# Fitting a minibinder to a lipocalin-like protein from Aequorivita

The surface covered by the binder was built mostly from β-strands, with an exposed strand edge, a patch of hydrophobic side chains and several charged residues nearby. It belonged to a lipocalin-like domain-containing protein from Aequorivita.

Target sequence: MKKLMSILFIAVFFASCSSDDDNDAVESSIVGAWTLKEANVENPMDINGDGTADPNFMNEVPCFVGTLSFTGDGIYAQTFSNLIVEEVNGEISVECDGTVASTGTYSLNGDQLTVTTTGPDPTTETRTIDLNGNTLKGSIQLGDFGNVELVYNRN

Starting minibinder, 65 residues: QRRRYYIFFFFPRAIILLEPDVKTEEEFEKEYEEFKKEFPDYDIEKLTFPGEDGEVYILKLVEKQ

Backbone model:
Amino acid sequence: MKKLMSILFIAVFFASCSSDDDNDAVESSIVGAWTLKEANVENPMDINGDGTADPNFMNEVPCFVGTLSFTGDGIYAQTFSNLIVEEVNGEISVECDGTVASTGTYSLNGDQLTVTTTGPDPTTETRTIDLNGNTLKGSIQLGDFGNVELVYNRN
Amino acid sequence: QRRRYYIFFFFPRAIILLEPDVKTEEEFEKEYEEFKKEFPDYDIEKLTFPGEDGEVYILKLVEKQ
């Protein structure tokens, strides 16, 4: 049996830049810490073998957890479980293999969240989010699962 | 056939590292070309790393913007 022991994980480090953006609304502020509560996939699969393909990926893979945090001066940080997915003749299994943390900068203009990751392969992406009091929703594409709605609650 | 994925979430996107069931560079090239046809909406990069039993072949998948 061969193991994939040499896969490189890139740690992201950065130097902070000043931000001009102020958070103006207390009820709708993104600033703070958030915990992932739901990961609702477009294409559910029965991963845990209970006979139900649950749209909430966290019910299929309970070890999948995540956090977000945003500072008032334009820094974000996140953690997520790393996932190992094996597909053998169309059968899927999922395990978690630790967590990864990353950081970057952000700006929020209305419901448009722009995030710039730092590191050797930085990206800038803008997404429409739903920030409603203590609930933050956003979306991500995840391969065969399709669009995934991530639902975070404020800590 | 066996496929193994490593998925790293960097909201607002994910990075998928896939290890195809191949043993040679020729097989790897063939799998890469097949993935490009099957998933035209993804940027796919070939990566090769040393491993315990020779070369480890990885496809890095990121959805096109």

All structures and effects described here came from computation, and none was measured at the bench. Each candidate was made by changing binder residues in the best design so far and was then compared with that design.

## 1. p.Arg4Tyr/p.Phe9Tyr

The changes p.Arg4Tyr/p.Phe9Tyr were predicted to diminish binding and were dropped. In the binder's first strand, Arg4 had formed a salt bridge with target Glu86, while Phe9 lay against target Phe64, Phe80, Leu83, Ile140 and Leu142. The candidate could not be placed reliably, but losing a charge pair or bringing a hydroxyl into nonpolar surroundings may have hurt.

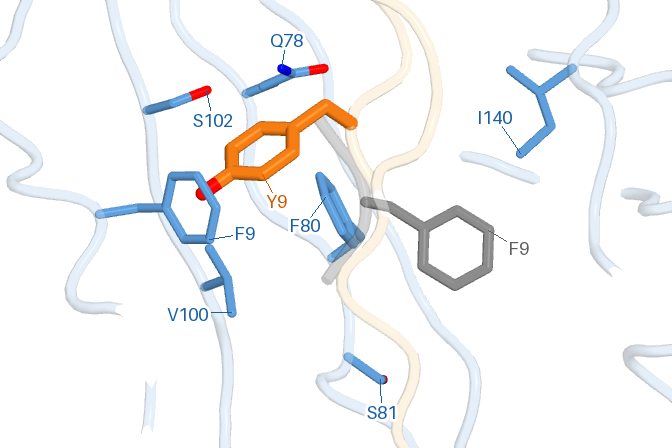
The change p.Phe9Tyr, old side chain gray and new orange, with target residues including Gln78, Phe80 and Ile140 in blue. In every panel, a dashed line is a polar contact in that particular model; the text counts only contacts that most of the models share.

## 2. p.Ile7Met/p.Glu19Tyr

Predicted binding was weaker with p.Ile7Met/p.Glu19Tyr, and neither change was kept. Binder Ile7 had paired its backbone with target Leu83 and touched Val85 and Leu142, whereas Glu19, in the binder's second strand, had no lasting contact. Flexible methionine may suit a strand less well than β-branched isoleucine, although the new complex was too uncertain to tell.

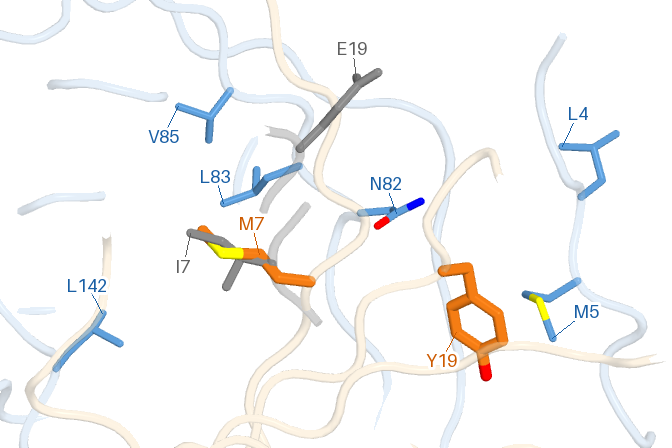
The changes p.Ile7Met/p.Glu19Tyr, with target Leu83, Val85 and Leu142.

## 3. p.Pro12Leu/p.Glu63Val

The pair p.Pro12Leu/p.Glu63Val left predicted binding about the same and was not adopted. In the loop after the binder's first strand, Leu12 kept proline's contacts with target Val115, Glu125 and Arg127 but lost the backbone hydrogen bond to Arg127. Binder Val63, in the fourth strand, touched target Gln141 as glutamate had.

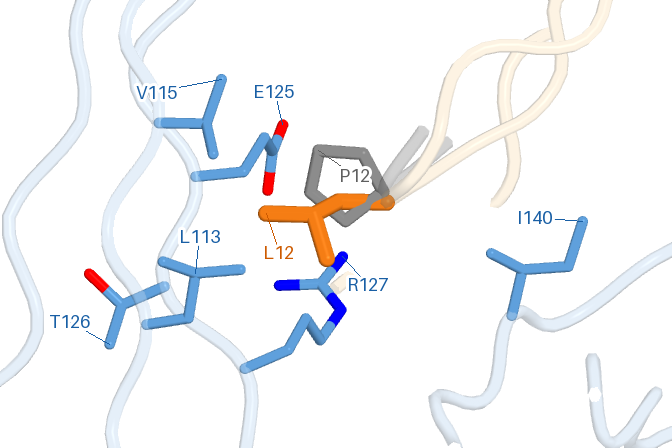
The change p.Pro12Leu, with target Val115, Glu125 and Arg127.

## 4. p.Ile7Arg/p.Ala14Gly

The candidate with p.Ile7Arg/p.Ala14Gly was a poorer predicted binder and was discarded. No dependable arrangement emerged. Arginine's charge may have been unwelcome where isoleucine had met target Val85 and Leu142. Glycine may also have loosened the binder loop, where Ala14 had only grazed the target.

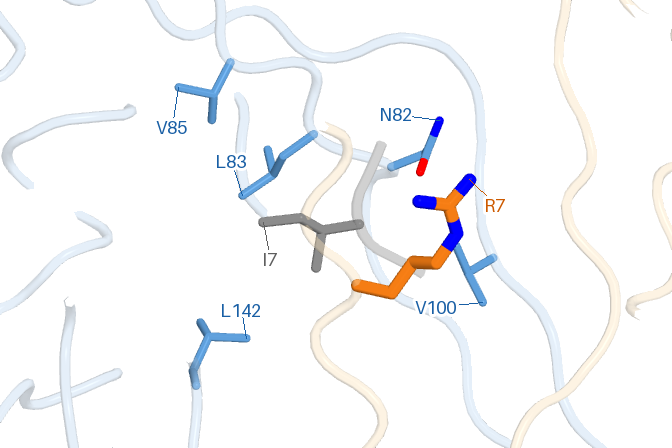
The change p.Ile7Arg, with target Leu83, Val85 and Leu142.

## 5. p.Phe9Pro/p.Leu17Phe

The changes p.Phe9Pro/p.Leu17Phe were predicted to boost binding, and both were carried forward. Of phenylalanine's target partners, binder Pro9 kept only Phe64 and Phe80. However, binder Phe10 now reached target Gln78, and binder Phe11 reached target Ser139 and Ile140. Proline restricts the backbone and may have helped seat this loop. Binder Phe17, in the second strand, made no consistent contact, but its contribution was not tested separately.

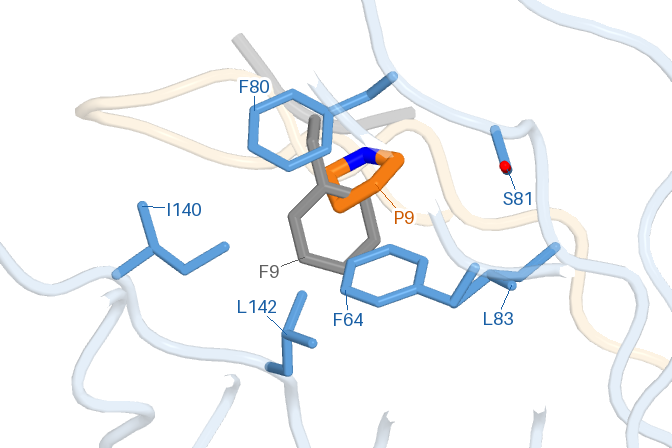
The change p.Phe9Pro, with target Phe64, Phe80 and Ile140.

## 6. p.Ile7Leu/p.Phe39Tyr

With p.Ile7Leu/p.Phe39Tyr, predicted binding was essentially unchanged, so the pair was set aside. Binder Leu7 retained its contacts with target Leu83 and Val85 and added Leu142 and Phe145. In a binder loop, Tyr39 exchanged packing against target Gly143 and Asp144 for a hydrogen bond to Asp144. The added contacts brought no net advantage.

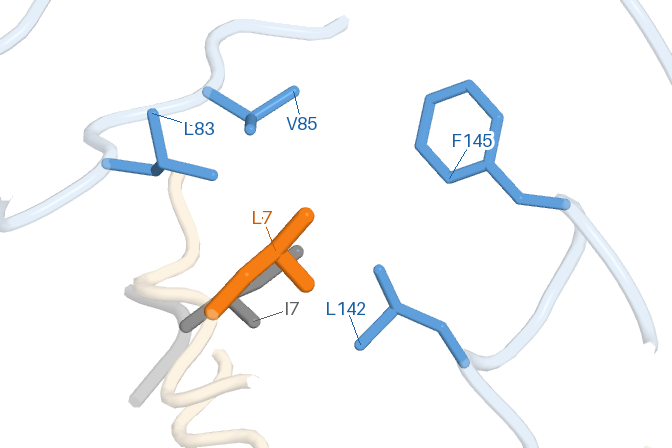
The change p.Ile7Leu, with target Leu83, Val85, Leu142 and Phe145.

## 7. p.Gln1Asp/p.Ala14Leu

The combination p.Gln1Asp/p.Ala14Leu gave a large predicted loss and was rejected. Binder Gln1 had shared a backbone hydrogen bond with target Asn89, and binder Ala14 had brushed target Gln141 and Leu142. Aspartate may have been repelled by the acidic strand edge, or leucine may have crowded the loop, but there was no trustworthy model to test either idea.

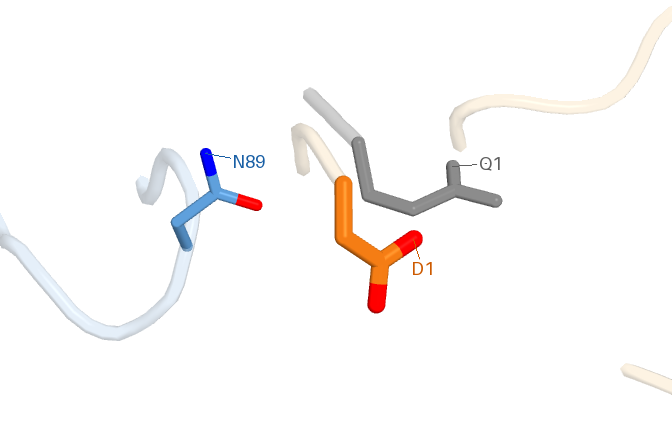
The change p.Gln1Asp, with target Asn89.

## 8. p.Phe39Tyr

On its own, p.Phe39Tyr produced a predicted gain and was kept. Phenylalanine had rested against target Gly143 and Asp144. Tyrosine stayed against Asp144 and also hydrogen-bonded to it, a likely benefit of offering a hydroxyl to a carboxylate. This suggested that binder Leu7 had offset the benefit in candidate 6.

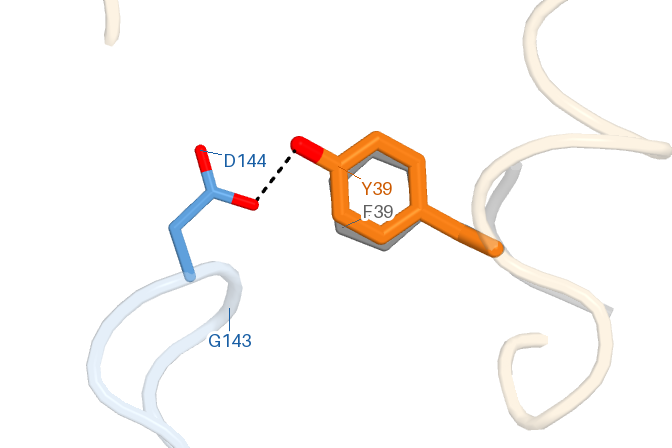
The change p.Phe39Tyr, with target Gly143 and Asp144.

## 9. p.Pro9Ser/p.Tyr39His

Predicted binding was much weaker after p.Pro9Ser/p.Tyr39His, which was discarded. Small, polar Ser9 only skimmed target Gln78 and Phe80, whereas proline had packed against Phe64 and Phe80. Binder His39 lost the hydrogen bond to target Asp144. The backbone bond between binder Ile7 and target Leu83 also disappeared, suggesting that the strand pairing had been disturbed.

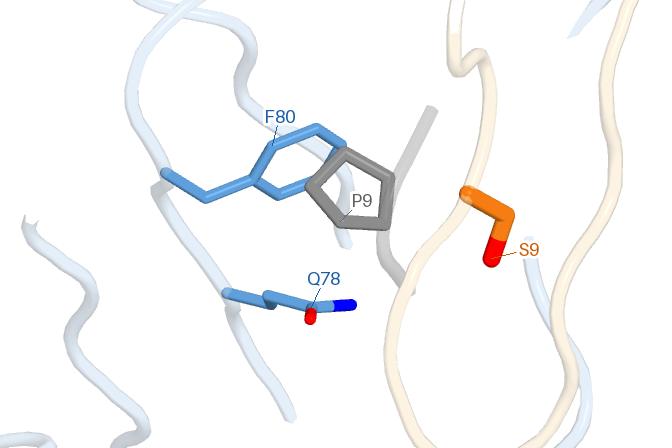
The change p.Pro9Ser, with the old binder superimposed on the new pose, beside target Gln78 and Phe80.

## 10. p.Phe11Trp/p.Tyr39Glu

The pair p.Phe11Trp/p.Tyr39Glu was predicted to diminish binding and was not retained. The bulkier Trp11 kept target Leu113 and Ile140, traded Gly138 and Leu150 for Val115 and Arg127, and hydrogen-bonded to the backbone of Ser139. Binder Glu39 put a negative charge beside target Asp144 in place of a hydrogen bond. Repulsion was a plausible cause, as was the shifted ring.

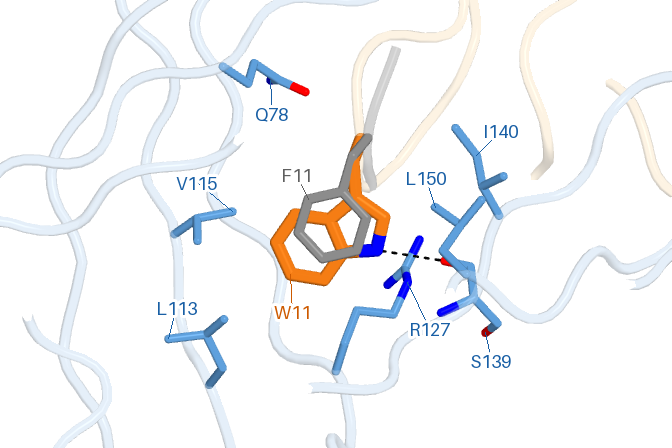
The change p.Phe11Trp, with target Leu113, Arg127, Ser139 and Ile140.

## 11. p.Tyr5Phe/p.Phe10Tyr

The candidate with p.Tyr5Phe/p.Phe10Tyr was a better predicted binder and became the best design so far. In the first strand, Phe5 preserved tyrosine's backbone bond and packing with target Val85. Binder Tyr10 stayed on target Val100 and Ser102 but left Gln78 and Ala101, while binder Arg3 gained a salt bridge to target Glu87. These contacts did not reveal which change helped.

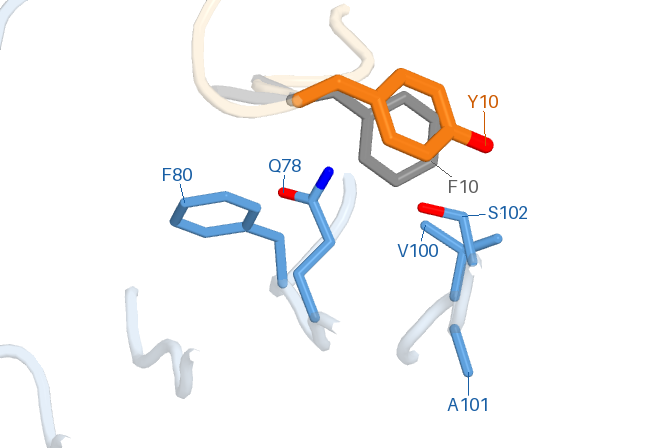
The change p.Phe10Tyr, with target Gln78, Val100 and Ser102.

## 12. p.Gln1Asn/p.Phe35Val

Predicted binding was stronger with p.Gln1Asn/p.Phe35Val, and both changes were carried forward. Binder Asn1 made the same backbone bond to target Asn89 as glutamine had. Position 35, in the binder's helix, had no persistent target contact before or after, so the interface offered no clear explanation.

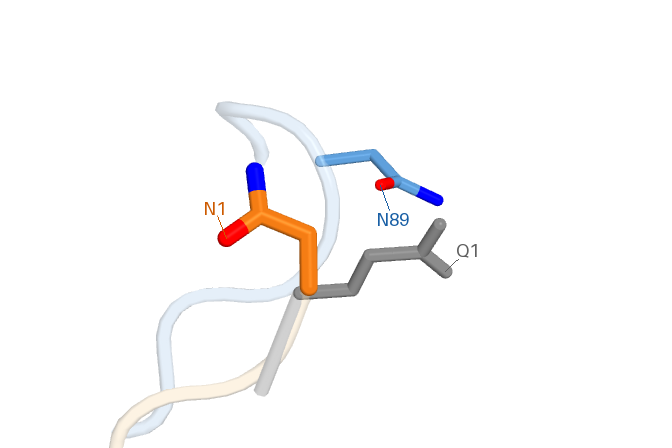
The change p.Gln1Asn, with target Asn89.

## 13. p.Phe11Asn/p.Ile16His

The changes p.Phe11Asn/p.Ile16His were predicted to diminish binding sharply and were rejected. Binder Phe11 had nestled among target Leu68, Leu113, Gly138 and Ile140, and Ile16, in the binder's second strand, had covered target Leu142. The candidate's placement was unreliable, but polar side chains probably matched these hydrophobic surfaces poorly.

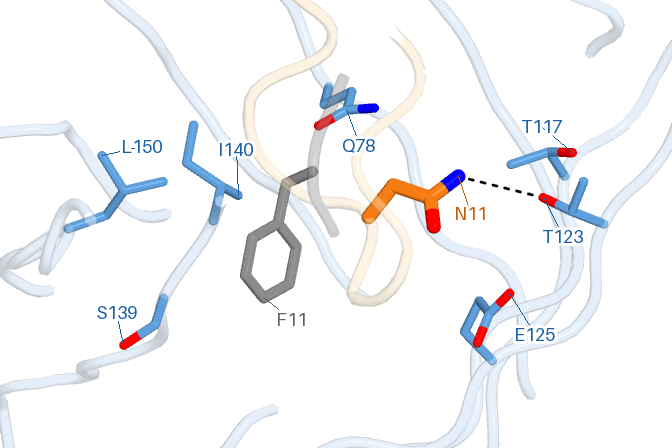
The change p.Phe11Asn, with target Gln78, Ile140 and Leu150.

## 14. p.Pro9Phe/p.Arg13Met

The combination p.Pro9Phe/p.Arg13Met gave a predicted loss and was dropped. Binder Phe9 regained target Leu83, Ile140 and Leu142, yet binder Pro12 lost its backbone hydrogen bond to target Arg127. In the same binder loop, Met13 touched target Thr123 and Glu125 but lacked arginine's salt bridge to Glu125. Either a shifted loop or the missing charge could have outweighed the extra packing.

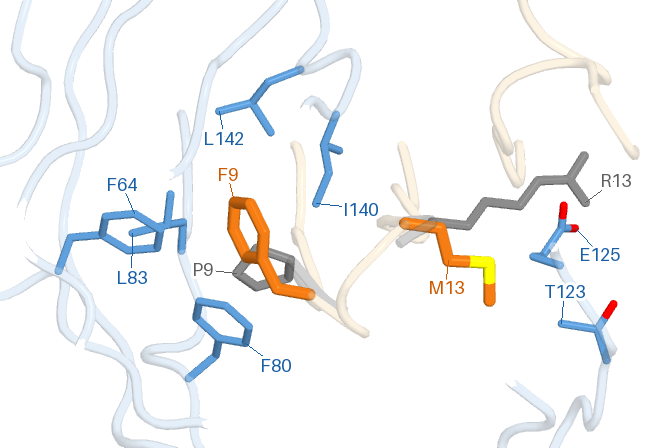
The changes p.Pro9Phe/p.Arg13Met, with target Phe64, Phe80, Thr123 and Glu125.

## 15. p.Phe5Tyr/p.Phe8Tyr

Predicted binding held steady with p.Phe5Tyr/p.Phe8Tyr, and neither change was adopted. Binder Tyr5 kept target Val85 and added a hydrogen bond to Glu87, while binder Tyr8 lay against target Asn82 as phenylalanine had. The new bond may have done little more than replace one to water.

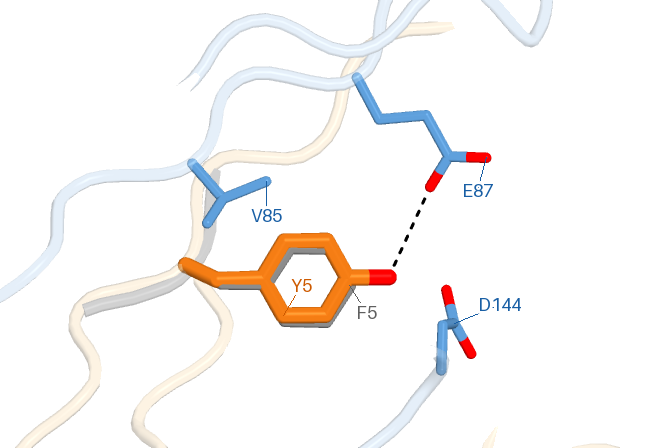
The change p.Phe5Tyr, with target Val85, Glu87 and Asp144.

## 16. p.Arg4Lys/p.Arg13Leu

The candidate with p.Arg4Lys/p.Arg13Leu was a comparable predicted binder and was set aside. Binder Lys4 still touched target Ile84, and binder Leu13 still touched target Glu125, but the salt bridges to target Glu86 and Glu125 were gone. New links, from binder Arg3 to target Glu87 and binder Gln65 to target Arg127, may have compensated.

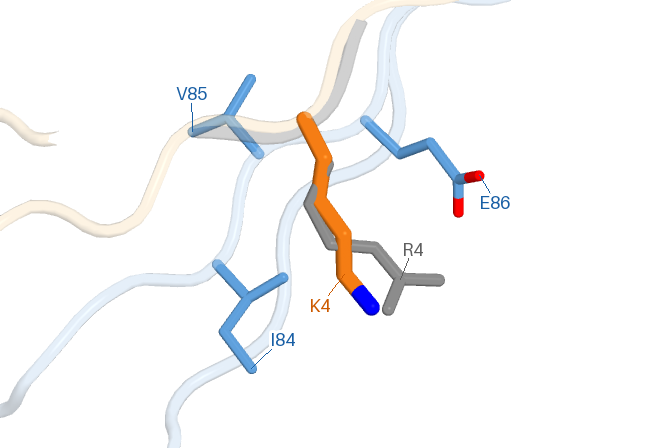
The change p.Arg4Lys, with target Ile84, Val85 and Glu86.

## 17. p.Phe11Met/p.Gln65Asp

With p.Phe11Met/p.Gln65Asp, predicted binding was weaker, and the pair was discarded. Binder Met11 kept the backbone hydrogen bond to target Gln78 but lost the ring's packing against Leu68, Leu113, Gly138 and Ile140. At the binder's C-terminus, Asp65 lost glutamine's hydrogen bond to target Glu125, a poor partner for another acid. Either loss could have mattered.

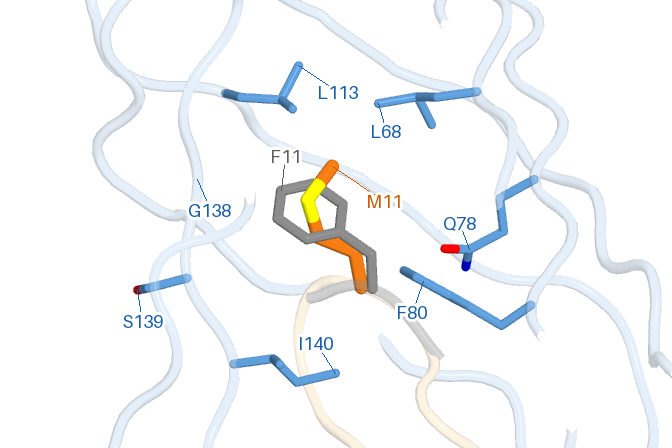
The change p.Phe11Met, with target Leu68, Gln78, Leu113 and Ile140.

## 18. p.Asn1Gln

The reversal p.Asn1Gln made no appreciable difference to predicted binding, so asparagine stayed. Both amides allowed the same backbone bond to target Asn89. This pointed to p.Phe35Val as the likelier source of the predicted gain in candidate 12, perhaps through the binder's own fold.

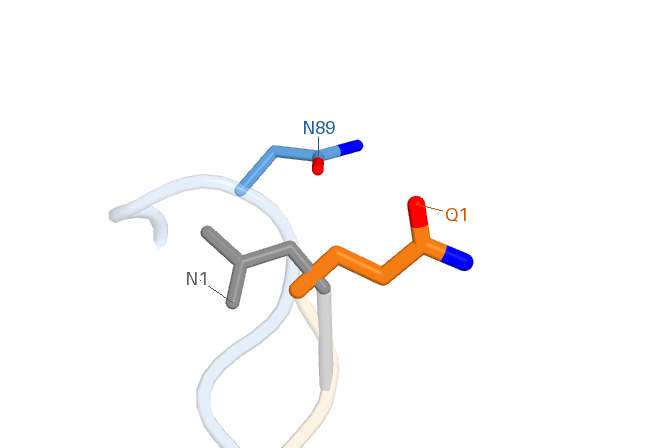
The change p.Asn1Gln, with target Asn89.

## The resulting design

Candidate 12 was the best overall, with a confidently modelled interface and much stronger predicted binding than the starting design. It carried p.Gln1Asn/p.Tyr5Phe/p.Phe9Pro/p.Phe10Tyr/p.Leu17Phe/p.Phe35Val/p.Phe39Tyr.

Final sequence: NRRRFYIFPYFPRAIIFLEPDVKTEEEFEKEYEEVKKEYPDYDIEKLTFPGEDGEVYILKLVEKQ

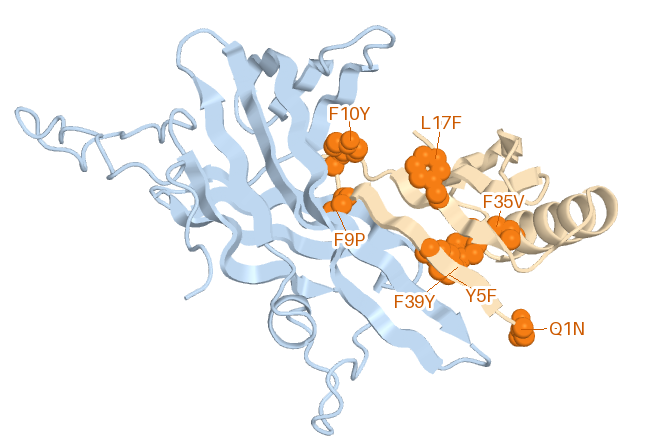
The whole final complex, with the target pale blue, the binder pale orange and side chains that differ from the start as orange spheres.

The predictions favored a binder whose positions 1, 3, 5 and 7 paired backbone to backbone with target Asn89, Glu87, Val85 and Leu83. Either amide served at position 1, phenylalanine or tyrosine at 5, and isoleucine remained the best-supported choice at 7.

Beyond this pairing, they favored a compact proline at 9 against target Phe64 and Phe80, an aromatic ring at 10 over target Val100 and Ser102, and phenylalanine at 11 among target Leu68, Leu113 and Ile140. These preferences came from paired changes and remained inferences, as did the value of valine at 35. The clearest single predicted gain came from tyrosine at 39, hydrogen-bonded to target Asp144. Arginines at 4 and 13 complemented target glutamates, although their salt bridges appeared replaceable.

The predictions argued against candidates with small polar residues at 9 or 11, methionine or tryptophan at 11, methionine or arginine at 7, or an acid facing target Asp144. Both candidates that replaced binder Ala14 also fared poorly. Overall, they favored intact strand pairing and a well-seated hydrophobic loop over larger side chains that merely touched more of the target.